The surface this antibody Fv covers on protein-disulfide isomerase from Marinifilaceae is made mostly of loops and short stretches of helix. It takes in the thioredoxin-like WCGPC motif, exposed aromatic side chains and several charged residues. All structures and binding effects described here were computed, not measured.

The target sequence, possibly a single domain: MKKIFITLLAIIATTTLFAQDDYQGSLLKNGDQIPNFSVLTLDGNEFVISDLKGKVVLINFFATWCGPCMKELPEVESQLWPKFKNENFAMISIGREHTKEQLLEFNKKKGFTFPIAPDSKREVYAKFASQYIPRNFIVDKTGKIIWQGVGFNQKELDHMMKVIQENL

The starting Fv: VH: EVQLVESGGVLVKPGGSLKLSCAASGFIFEVEVLSWVRQTPEKRLEWVATIYPKGDKIYYTDDVKGRFTVSRDNARNNLFLQMSHLRSEDTGIYYCSRDNVDGGKSFWGRGTTLTVSS VL: DIQMTQSPTSLSVSVGETVTITCRISENAGQFLAWYQQKEGKSPQLLVYAVEFLVDGVPSRFSGSGSGTQYSLKINSLQSEDFGNYYCQHSLVNSLTFGGGTKVEIK

Folding the sequences together gives this model.
């Protein structure tokens, strides 16, 4: 009887820590298991999230018409991807509401080297959030979301890189 | 091309009821967050309601709670606003919108005019 | 409840003048601050989103800026097609809030 009450209090306390994110459009909380999904990268490779247990994973959502996204992705290319691409790390940038053809043309101009995939019907994005981009999720080696954010500035990027580094 | 076409605005007496419709095309309706916004005769913009893709999350401005009901038909790409207990301060142009502030994809219809007057 | 105060309420200006419209909000808006333009007889059109980003096709004479609780829309060298009403807007998942509007009219 006494042990059961202590366990219930701890569970309730941990679940209330994540309620704030609901008003920024996230459907997930830190500590949640990452939803299953797979996408086909522009190179024709399949990115299957469940195959990436054992690695730290960055999942980025963007659109080519998104101004903050267009500030973020060049910094990911210059600062984040080179630092981690040869580590126990994987990433995917998912173009919400874009076709493969649109993203190929976009990346022909931009030259980003990290993996990019289409989400033309918003089906993958809809598992993570209801609205707003850029949006990032960092997943630890067990498949658990350990960080998420919406919007972009250099302070956010620095924080993301620190989280990745600390969990490799 | 994105289109949002509102209809159903008319002259109604105070205490009356009315249903507004919004027909959508040119985008994937079933994944979008949609809103009703009204513009008063004084040109103020007032948010009325927002409905999420599955219709499972719905928010209203306090002023209309209990009087207005928003709904969506994802199979037919229609958004609705059922209004009851109408007041003179509900007078205005009613727009349906796809509000996407994060990517510059916001789109508003041409509006439909509701007049609530004796 | 979120309060937004937009100023000035109106401006009487000539073509070629520079206009600044200010929006104060009761909490930190982050990137969820936008500006709409409404020309006479038309529906509102998104002009600036995420504080500073212009919608495609919007002339570079428009610029948005700000942080925290205060934001501005600037129109450099105003053109005849720029007359109309301007609104700031803040978004949350559960609400939208608009400023009271600014009428920009020909002197």
């Amino acid at each position: 009887m006494k042990k059961i009450f202590i366990t219930l209090l701890a569970i309730i306390a941990t679940t209330t820590l994540f309620a704030q994110d609901d008003y920024q459009g996230s459907l997930l909380k830190n500590g949640d298991q990452i939803p299953n999904f797979s996408v086909l990268t522009l190179d024709g490779n399949e990115f299957v999230i469940s195959d990436l247990k054992g690695k730290v994973v960055l999942i980025n959502f963007f659109a080519t018409w998104c101004g903050p996204c267009m500030k973020e992705l060049p910094e990911v290319e210059s600062q984040l991807w080179p630092k981690f691409k040869n580590e126990n790390f994987a990433m995917i940038s998912i173009g919400r509401e874009h076709t493969k053809e649109q993203l190929l043309e976009f990346n022909k101009k931009k030259g980003f080297t990290f993996p990019i995939a289409p989400d033309s019907k918003r089906e993958v994005y809809a598992k993570f959030a209801s609205q707003y981009i850029p949006r990032n999720f960092i997943v630890d080696k067990t498949g658990k979301i350990i960080w998420q954010g919406v919007g972009f500035n250099q302070k956010e990027l620095d924080h993301m890189m620190k989280v990745i580094q600390e969990n490799l | 091309e994105v289109q949002l076409v509102e209809s159903g605005g008319v002259l109604v007496k105070p205490g009356g009821s009315l249903k507004l419709s919004c027909a959508a095309s040119g985008f994937i309706f079933e994944v979008e967050v949609l809103s009703w916004v009204r513009q008063t005769p004084e040109k103020r913009l007032e948010w009325v309601a927002t409905i999420y893709p599955k219709g499972d999350k719905i928010y209203y401005t306090d002023d209309v709670k209990g009087r207005f009901t928003v709904s969506r038909d994802n199979a037919r790409n229609n958004l609705f606003l059922q209004m009851s207990h109408l007041r003179s301060e509900d007078t205005g142009i009613y727009y349906c919108s796809r509000d996407n502030v994060d990517g510059g994809k916001s789109f508003w219809g041409r509006g439909t005019t509701l007049t609530v007057s004796s | 409840d979120i309060q937004m105060t937009q100023s000035p309420t109106s401006l009487s200006v000539s073509v070629g003048e520079t206009v600044t419209i200010t929006c104060r909000i009761s909490e930190n808006a982050g990137q969820f601050l936008a500006w709409y333009q409404q020309k006479e007889g038309k529906s509102p059109q998104l002009l600036v989103y995420a504080v500073e980003f212009l919608v495609d096709g919007v002339p570079s004479r428009f610029s948005g800026s700000g942080s925290g609780t205060q934001y501005s829309l600037k129109i450099n060298s105003l053109q005849s097609e720029d007359f109309g009403n301007y609104y700031c807007q803040h978004s949350l998942v559960n609400s939208l809030t608009f400023g009271g509007g600014t009428k920009v009219e020909i002197k």

Numbering runs sequentially along each chain. Binder residues are marked VH or VL, and unmarked residues belong to the target. Each candidate was built on and compared with the working design, the best one up to that point.

The first candidate combined VH D102E, VL F32M and VL E52F, and predicted binding was sharply reduced. Originally, VH D102 formed a salt bridge with R96 and hydrogen-bonded to the backbone of Y132 and I133. VL F32 lay against Y132 and V150, and VL E52 paired with K71. The mutant could not be placed reliably, leaving the culprit unclear.

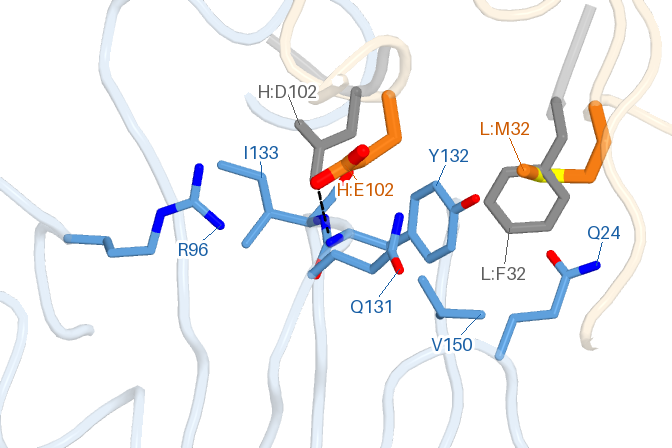
VH D102E and VL F32M near R96, Y132 and V150, with old side chains gray, new ones orange and target residues blue. Dashes in these pictures mark polar contacts in a single prediction; some don't hold up in repeat predictions, and the text doesn't count them.

With VH G103Y, VL F32Y and VL N94W, predicted binding was essentially unchanged. VH Y103 reached W65, R96 and I133, while VL Y32 kept Y132 and exchanged V150 for Q24. In CDR-L3, however, VL W94 and VL V93 lost touch with Y23. Gains and losses may have cancelled, and the starting Fv remained the working design.

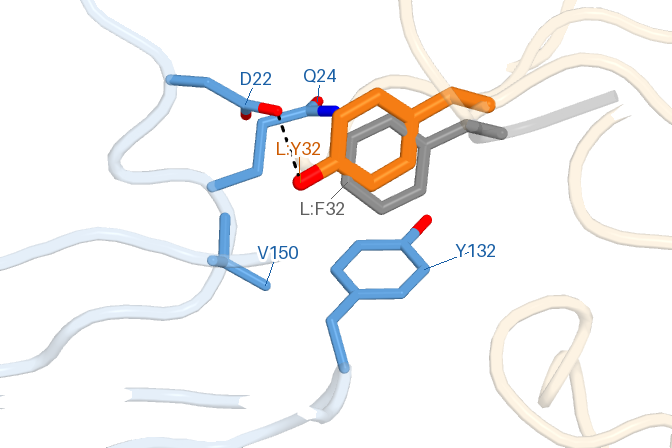
VL F32Y beside Q24, Y132 and V150.

VL F53S, on its own, was predicted to destabilize the complex severely. This CDR-L2 phenylalanine had covered G67, P68 and K71, and without it no dependable pose emerged. Glycine and proline offer a surface that suits a broad ring, and serine is probably too small and polar to substitute.

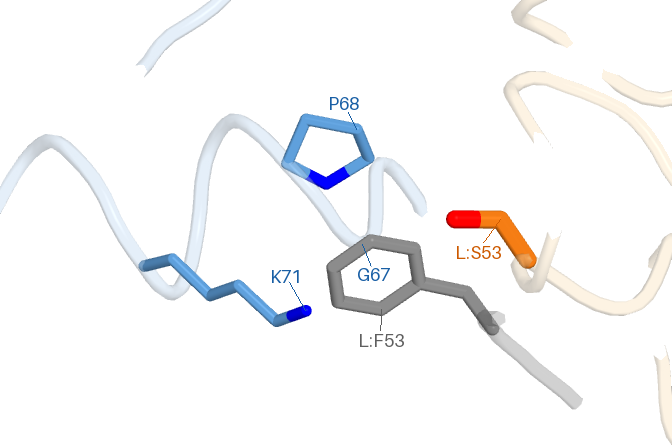
VL F53S beside G67, P68 and K71.

VH K105R, VL F53W and VL L92F together left predicted affinity about level, and were not kept. VL W53 covered the same patch as phenylalanine, suggesting that another aromatic ring fits there. VH R105 rested on W65 as lysine had, while CDR-L3 gave up Y23 and gained a hydrogen bond to Q24.

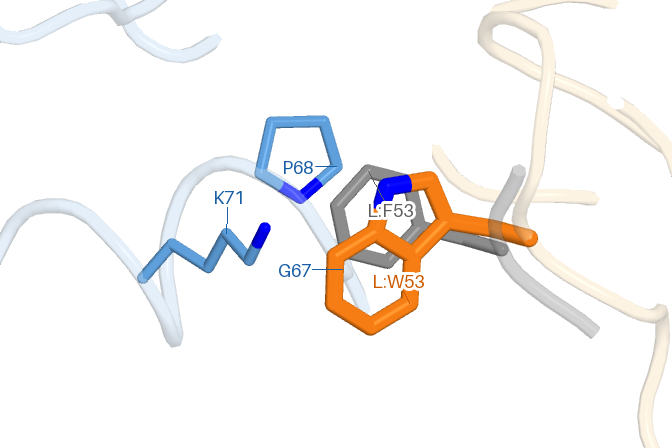
VL F53W with G67, P68 and K71.

The combination of VH D102N, VL F32L and VL F53A was computed to be highly unfavorable. It removed the charge facing R96 and the rings on Y132 and P68, and its binding position was uncertain. Given the serine result, alanine at VL 53 might alone have been enough.

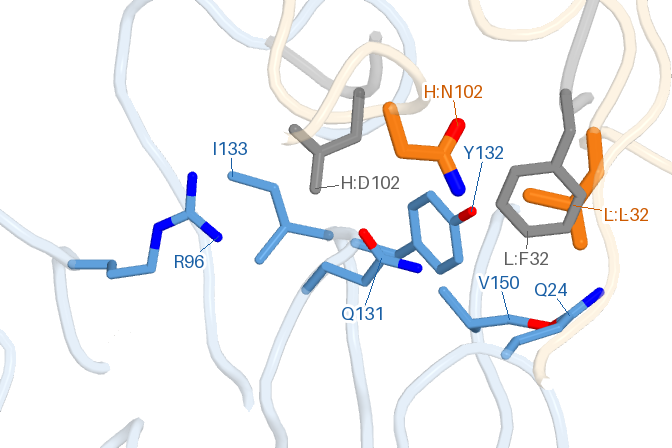
VH D102N and VL F32L near R96, Y132 and V150.

Next came VH E32Y, VH D102P and VL F53E, for which predicted affinity was far lower. No trustworthy pose was found. The mutations took away the acids that had paired with R122 and R96, and put a charge where a ring had covered P68.

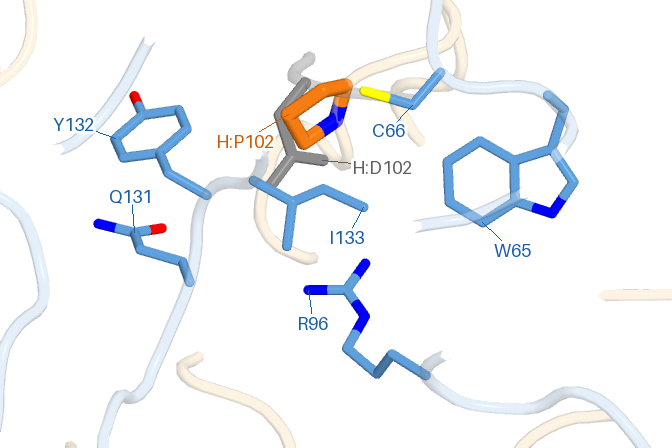
VH D102P near R96, Y132 and I133.

Under VH N100Q, VH G103M and VL F53L, the modelled interaction got much weaker. Both CDR-H3 residues had only grazed the target around W65, and the new arrangement could not be established. Leucine keeps VL 53 hydrophobic but lacks a flat face, which may have mattered.

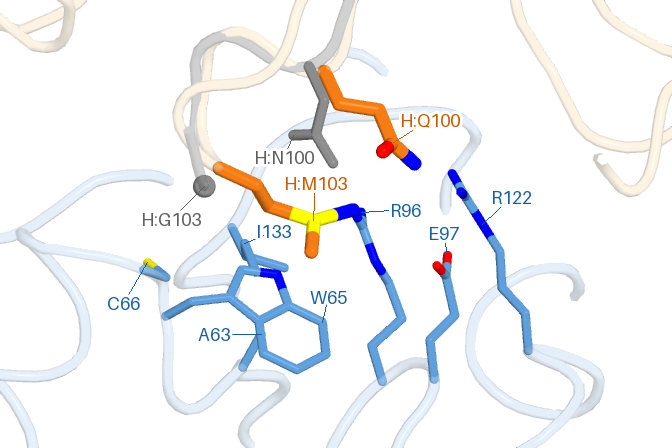
VH G103M and VH N100Q near W65, C66 and R96.

For VH K57L, VL F53I and VL V93L, predicted binding was greatly reduced, again without a credible pose. VH K57 had been marginal, near L27 and S130, whereas VL V93 had touched Y23 and Q24. The missing VL 53 ring is a plausible cause, though it was not isolated here.

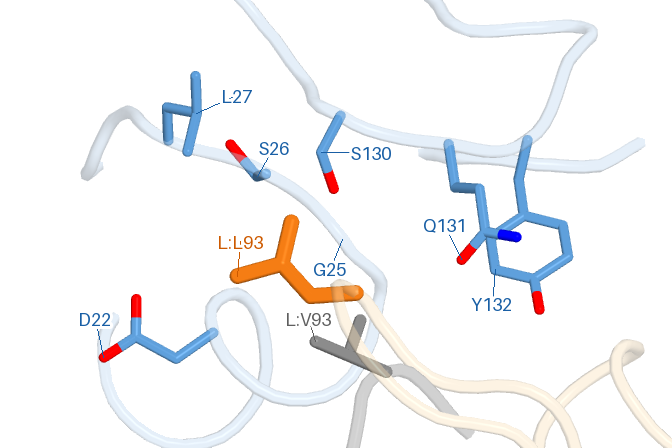
VL V93L near D22, G25 and L27.

VH D102V, VL F32H and VL Y49W were together predicted to destabilize the complex heavily. The framework residue VL Y49 had sat on G67 and hydrogen-bonded to the backbone of W65 and G67. Tryptophan is bulkier and lacks the hydroxyl, but with the pose unresolved, the changes facing Y132 are equally suspect.

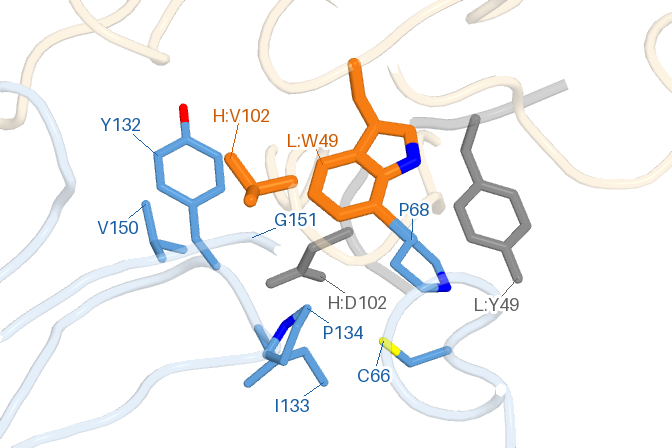
VH D102V and VL Y49W near P68, Y132 and I133.

The single mutation VH V31N was computed to be favorable, and became part of the working design. This CDR-H1 residue lay against R122 both before and after, and a polar amide may suit that charged neighborhood better than valine. The visible gains were elsewhere: VH P53 met S130, VL Q31 met G151, and VL S91 hydrogen-bonded to Y132. CDR-L3 loosened from Y23, suggesting that the Fv had resettled.

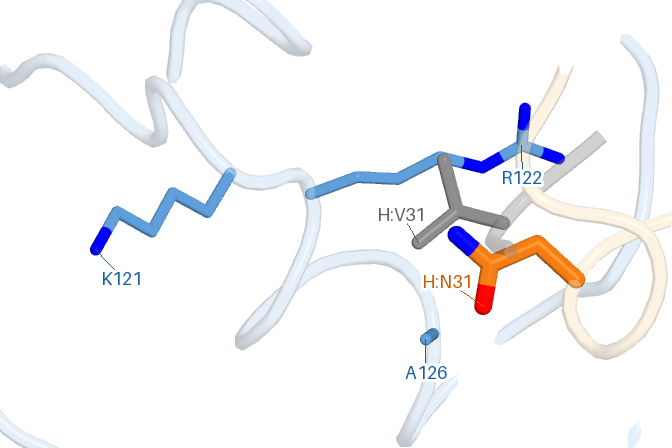
VH V31N beside K121 and R122.

On that background, VH D102Y, VL S91I and VL L92R gave lower predicted affinity. VH Y102 surrendered the aspartate's interactions and found no lasting replacement. VL I91 touched Y132 but could not hydrogen-bond to it, and VL R92 stayed peripheral. VL F32 also left Y132 and VL A50 left P68, losses that apparently outweighed new contacts with L27 and F152.

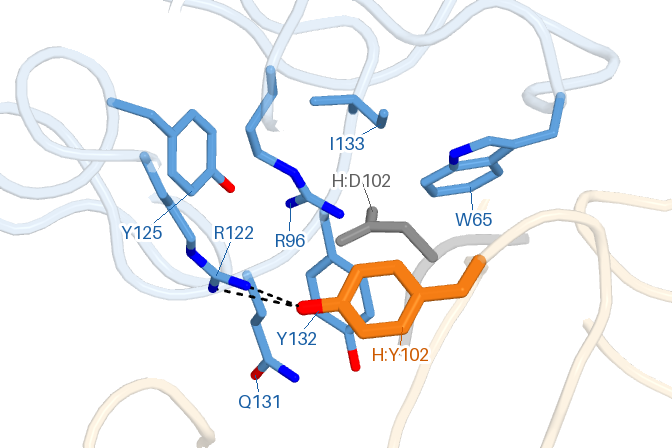
VH D102Y near R96, Y132 and I133.

With VH D102L, VL L92K and VL V93G, the modelled interaction got stronger, and all three were carried forward. VH L102 gave up the salt bridge and backbone hydrogen bonds but lay against Y132, a reasonable partner for a nonpolar side chain. The CDR-L3 replacements made little contact, while VH Y52 reached L27 and VL Q31 engaged F152. The aspartate was evidently dispensable in this setting, though no one mutation can take the credit.

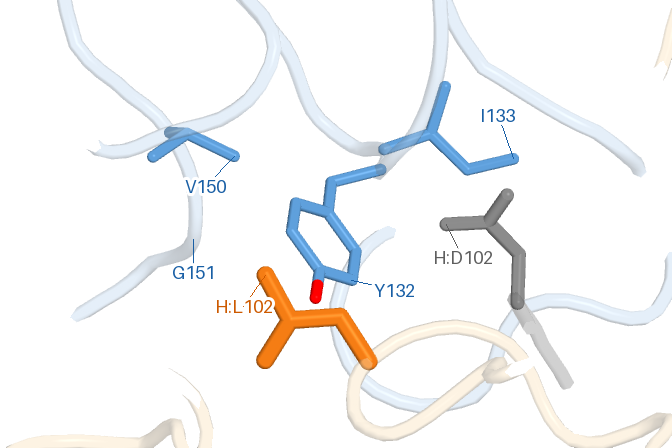
VH D102L near Y132 and I133, with the old binder overlaid on the new pose.

Applying VH N31V, VH D99L and VH G103D made no real difference to predicted binding, so the working design stood. VH V31 retained the contacts with R122, but VH L99 lost a hydrogen bond to Y132. VH D103 touched W65 and formed a salt bridge with R96, perhaps offsetting that loss and the reduced packing on L27 and F152.

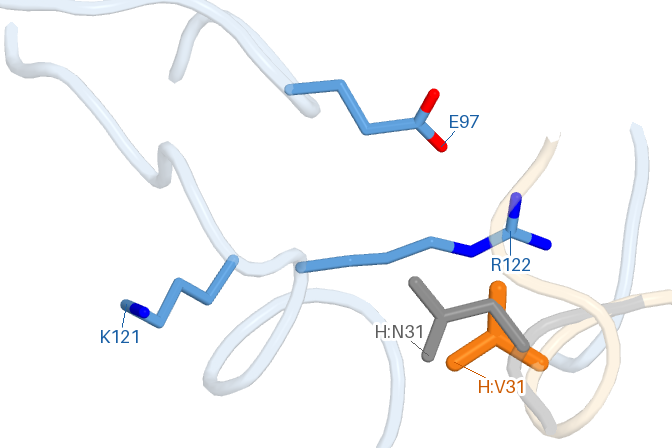
VH N31V with E97, K121 and R122.

VH V33I, VH P53D and VH G103R were jointly computed to be unfavorable. VH I33 touched S130 and Q131 just as valine had, but VH D53 lost the proline's contact with S130. VH R103 reached W65 while bringing positive charge close to R96, a likely repulsion. The salt bridge from VH E32 to R122 also disappeared.

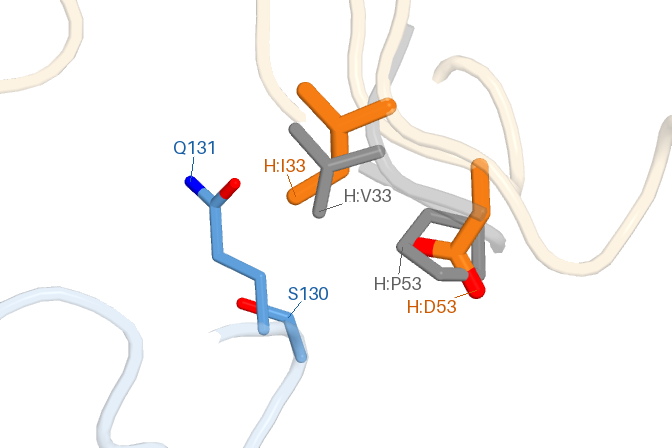
VH V33I and VH P53D beside S130 and Q131.

After VH V101T, VH G104P and VH S106G, predicted binding was improved, and this became the working design. VH P104 settled against W65, which glycine had only brushed, and the backbone of VH D99 gained a hydrogen bond to Q131. VH T101 eased away from Y132, and VH 106 stayed off the target. Proline stacks well on tryptophan and may stiffen CDR-H3, although its contribution was not tested separately.

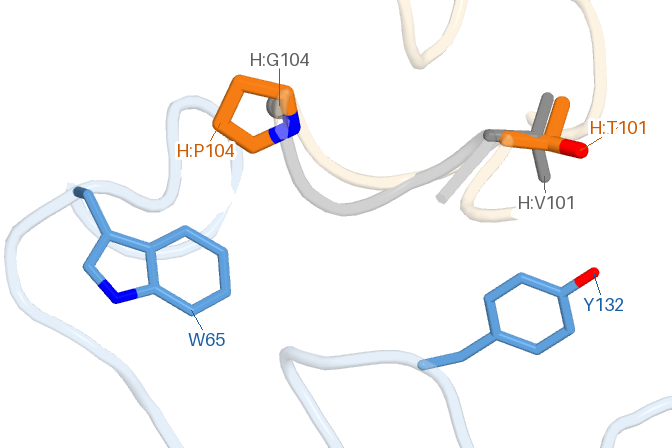
VH V101T and VH G104P with W65 and Y132.

VH N31V, VL K92L and VL G93V restored starting residues, and predicted affinity was much lower. VH V31 kept R122 but lost a hydrogen bond that the asparagine had by now formed with E97. VL L92, like lysine, made no stable contact, and VL V93 pressed against D22, Y23 and Q24. The lost bond may have contributed, but these contacts hardly explain so large a drop, especially as VH N31V had been tolerated in an earlier combination.

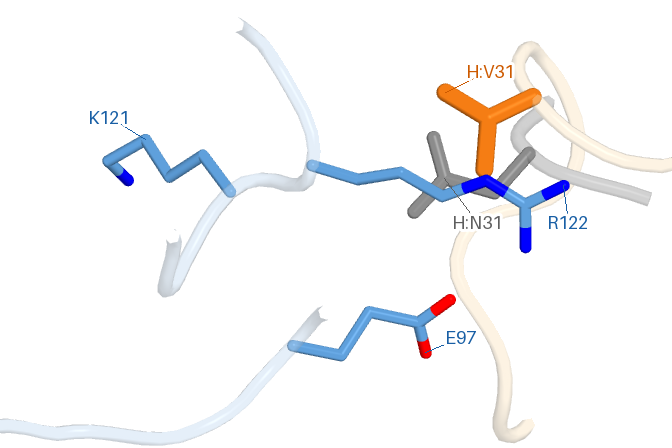
VH N31V among E97, K121 and R122.

The best design overall carried VH V31N, V101T, D102L, G104P and S106G, plus VL L92K and V93G. Its modelled interface was confident, and its predicted binding was far stronger than at the start.

Its sequence: VH: EVQLVESGGVLVKPGGSLKLSCAASGFIFENEVLSWVRQTPEKRLEWVATIYPKGDKIYYTDDVKGRFTVSRDNARNNLFLQMSHLRSEDTGIYYCSRDNTLGPKGFWGRGTTLTVSS VL: DIQMTQSPTSLSVSVGETVTITCRISENAGQFLAWYQQKEGKSPQLLVYAVEFLVDGVPSRFSGSGSGTQYSLKINSLQSEDFGNYYCQHSKGNSLTFGGGTKVEIK

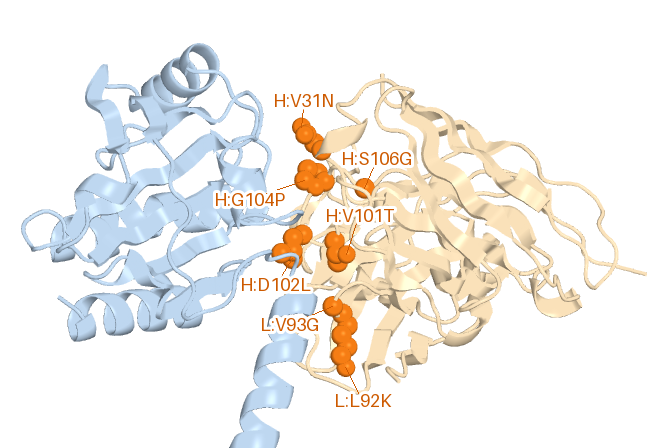
The final complex, with the target pale blue, the binder pale orange and side chains that differ from the start as orange spheres.

On this target, the predictions favor an aromatic ring at VL 53, phenylalanine or tryptophan, over G67, P68 and K71. Around Y132 they favor nonpolar packing from VL F32 and VH L102, with a hydrogen bond from VL S91. W65 is well served by VH P104 and VH K105, and the E97 and R122 edge by an amide at VH 31 beside the acid at VH 32. VL Y49, VL E52, VL Q31, VH Y52 and VH P53 complete the modelled interface, and the best design paired glycine at VL 93 with lysine at VL 92.

The clearest thing to avoid is losing the VL 53 ring. On weaker evidence from combined mutations, the predictions also disfavor positive charge near R96, tyrosine at VH 102 and aspartate at VH 53.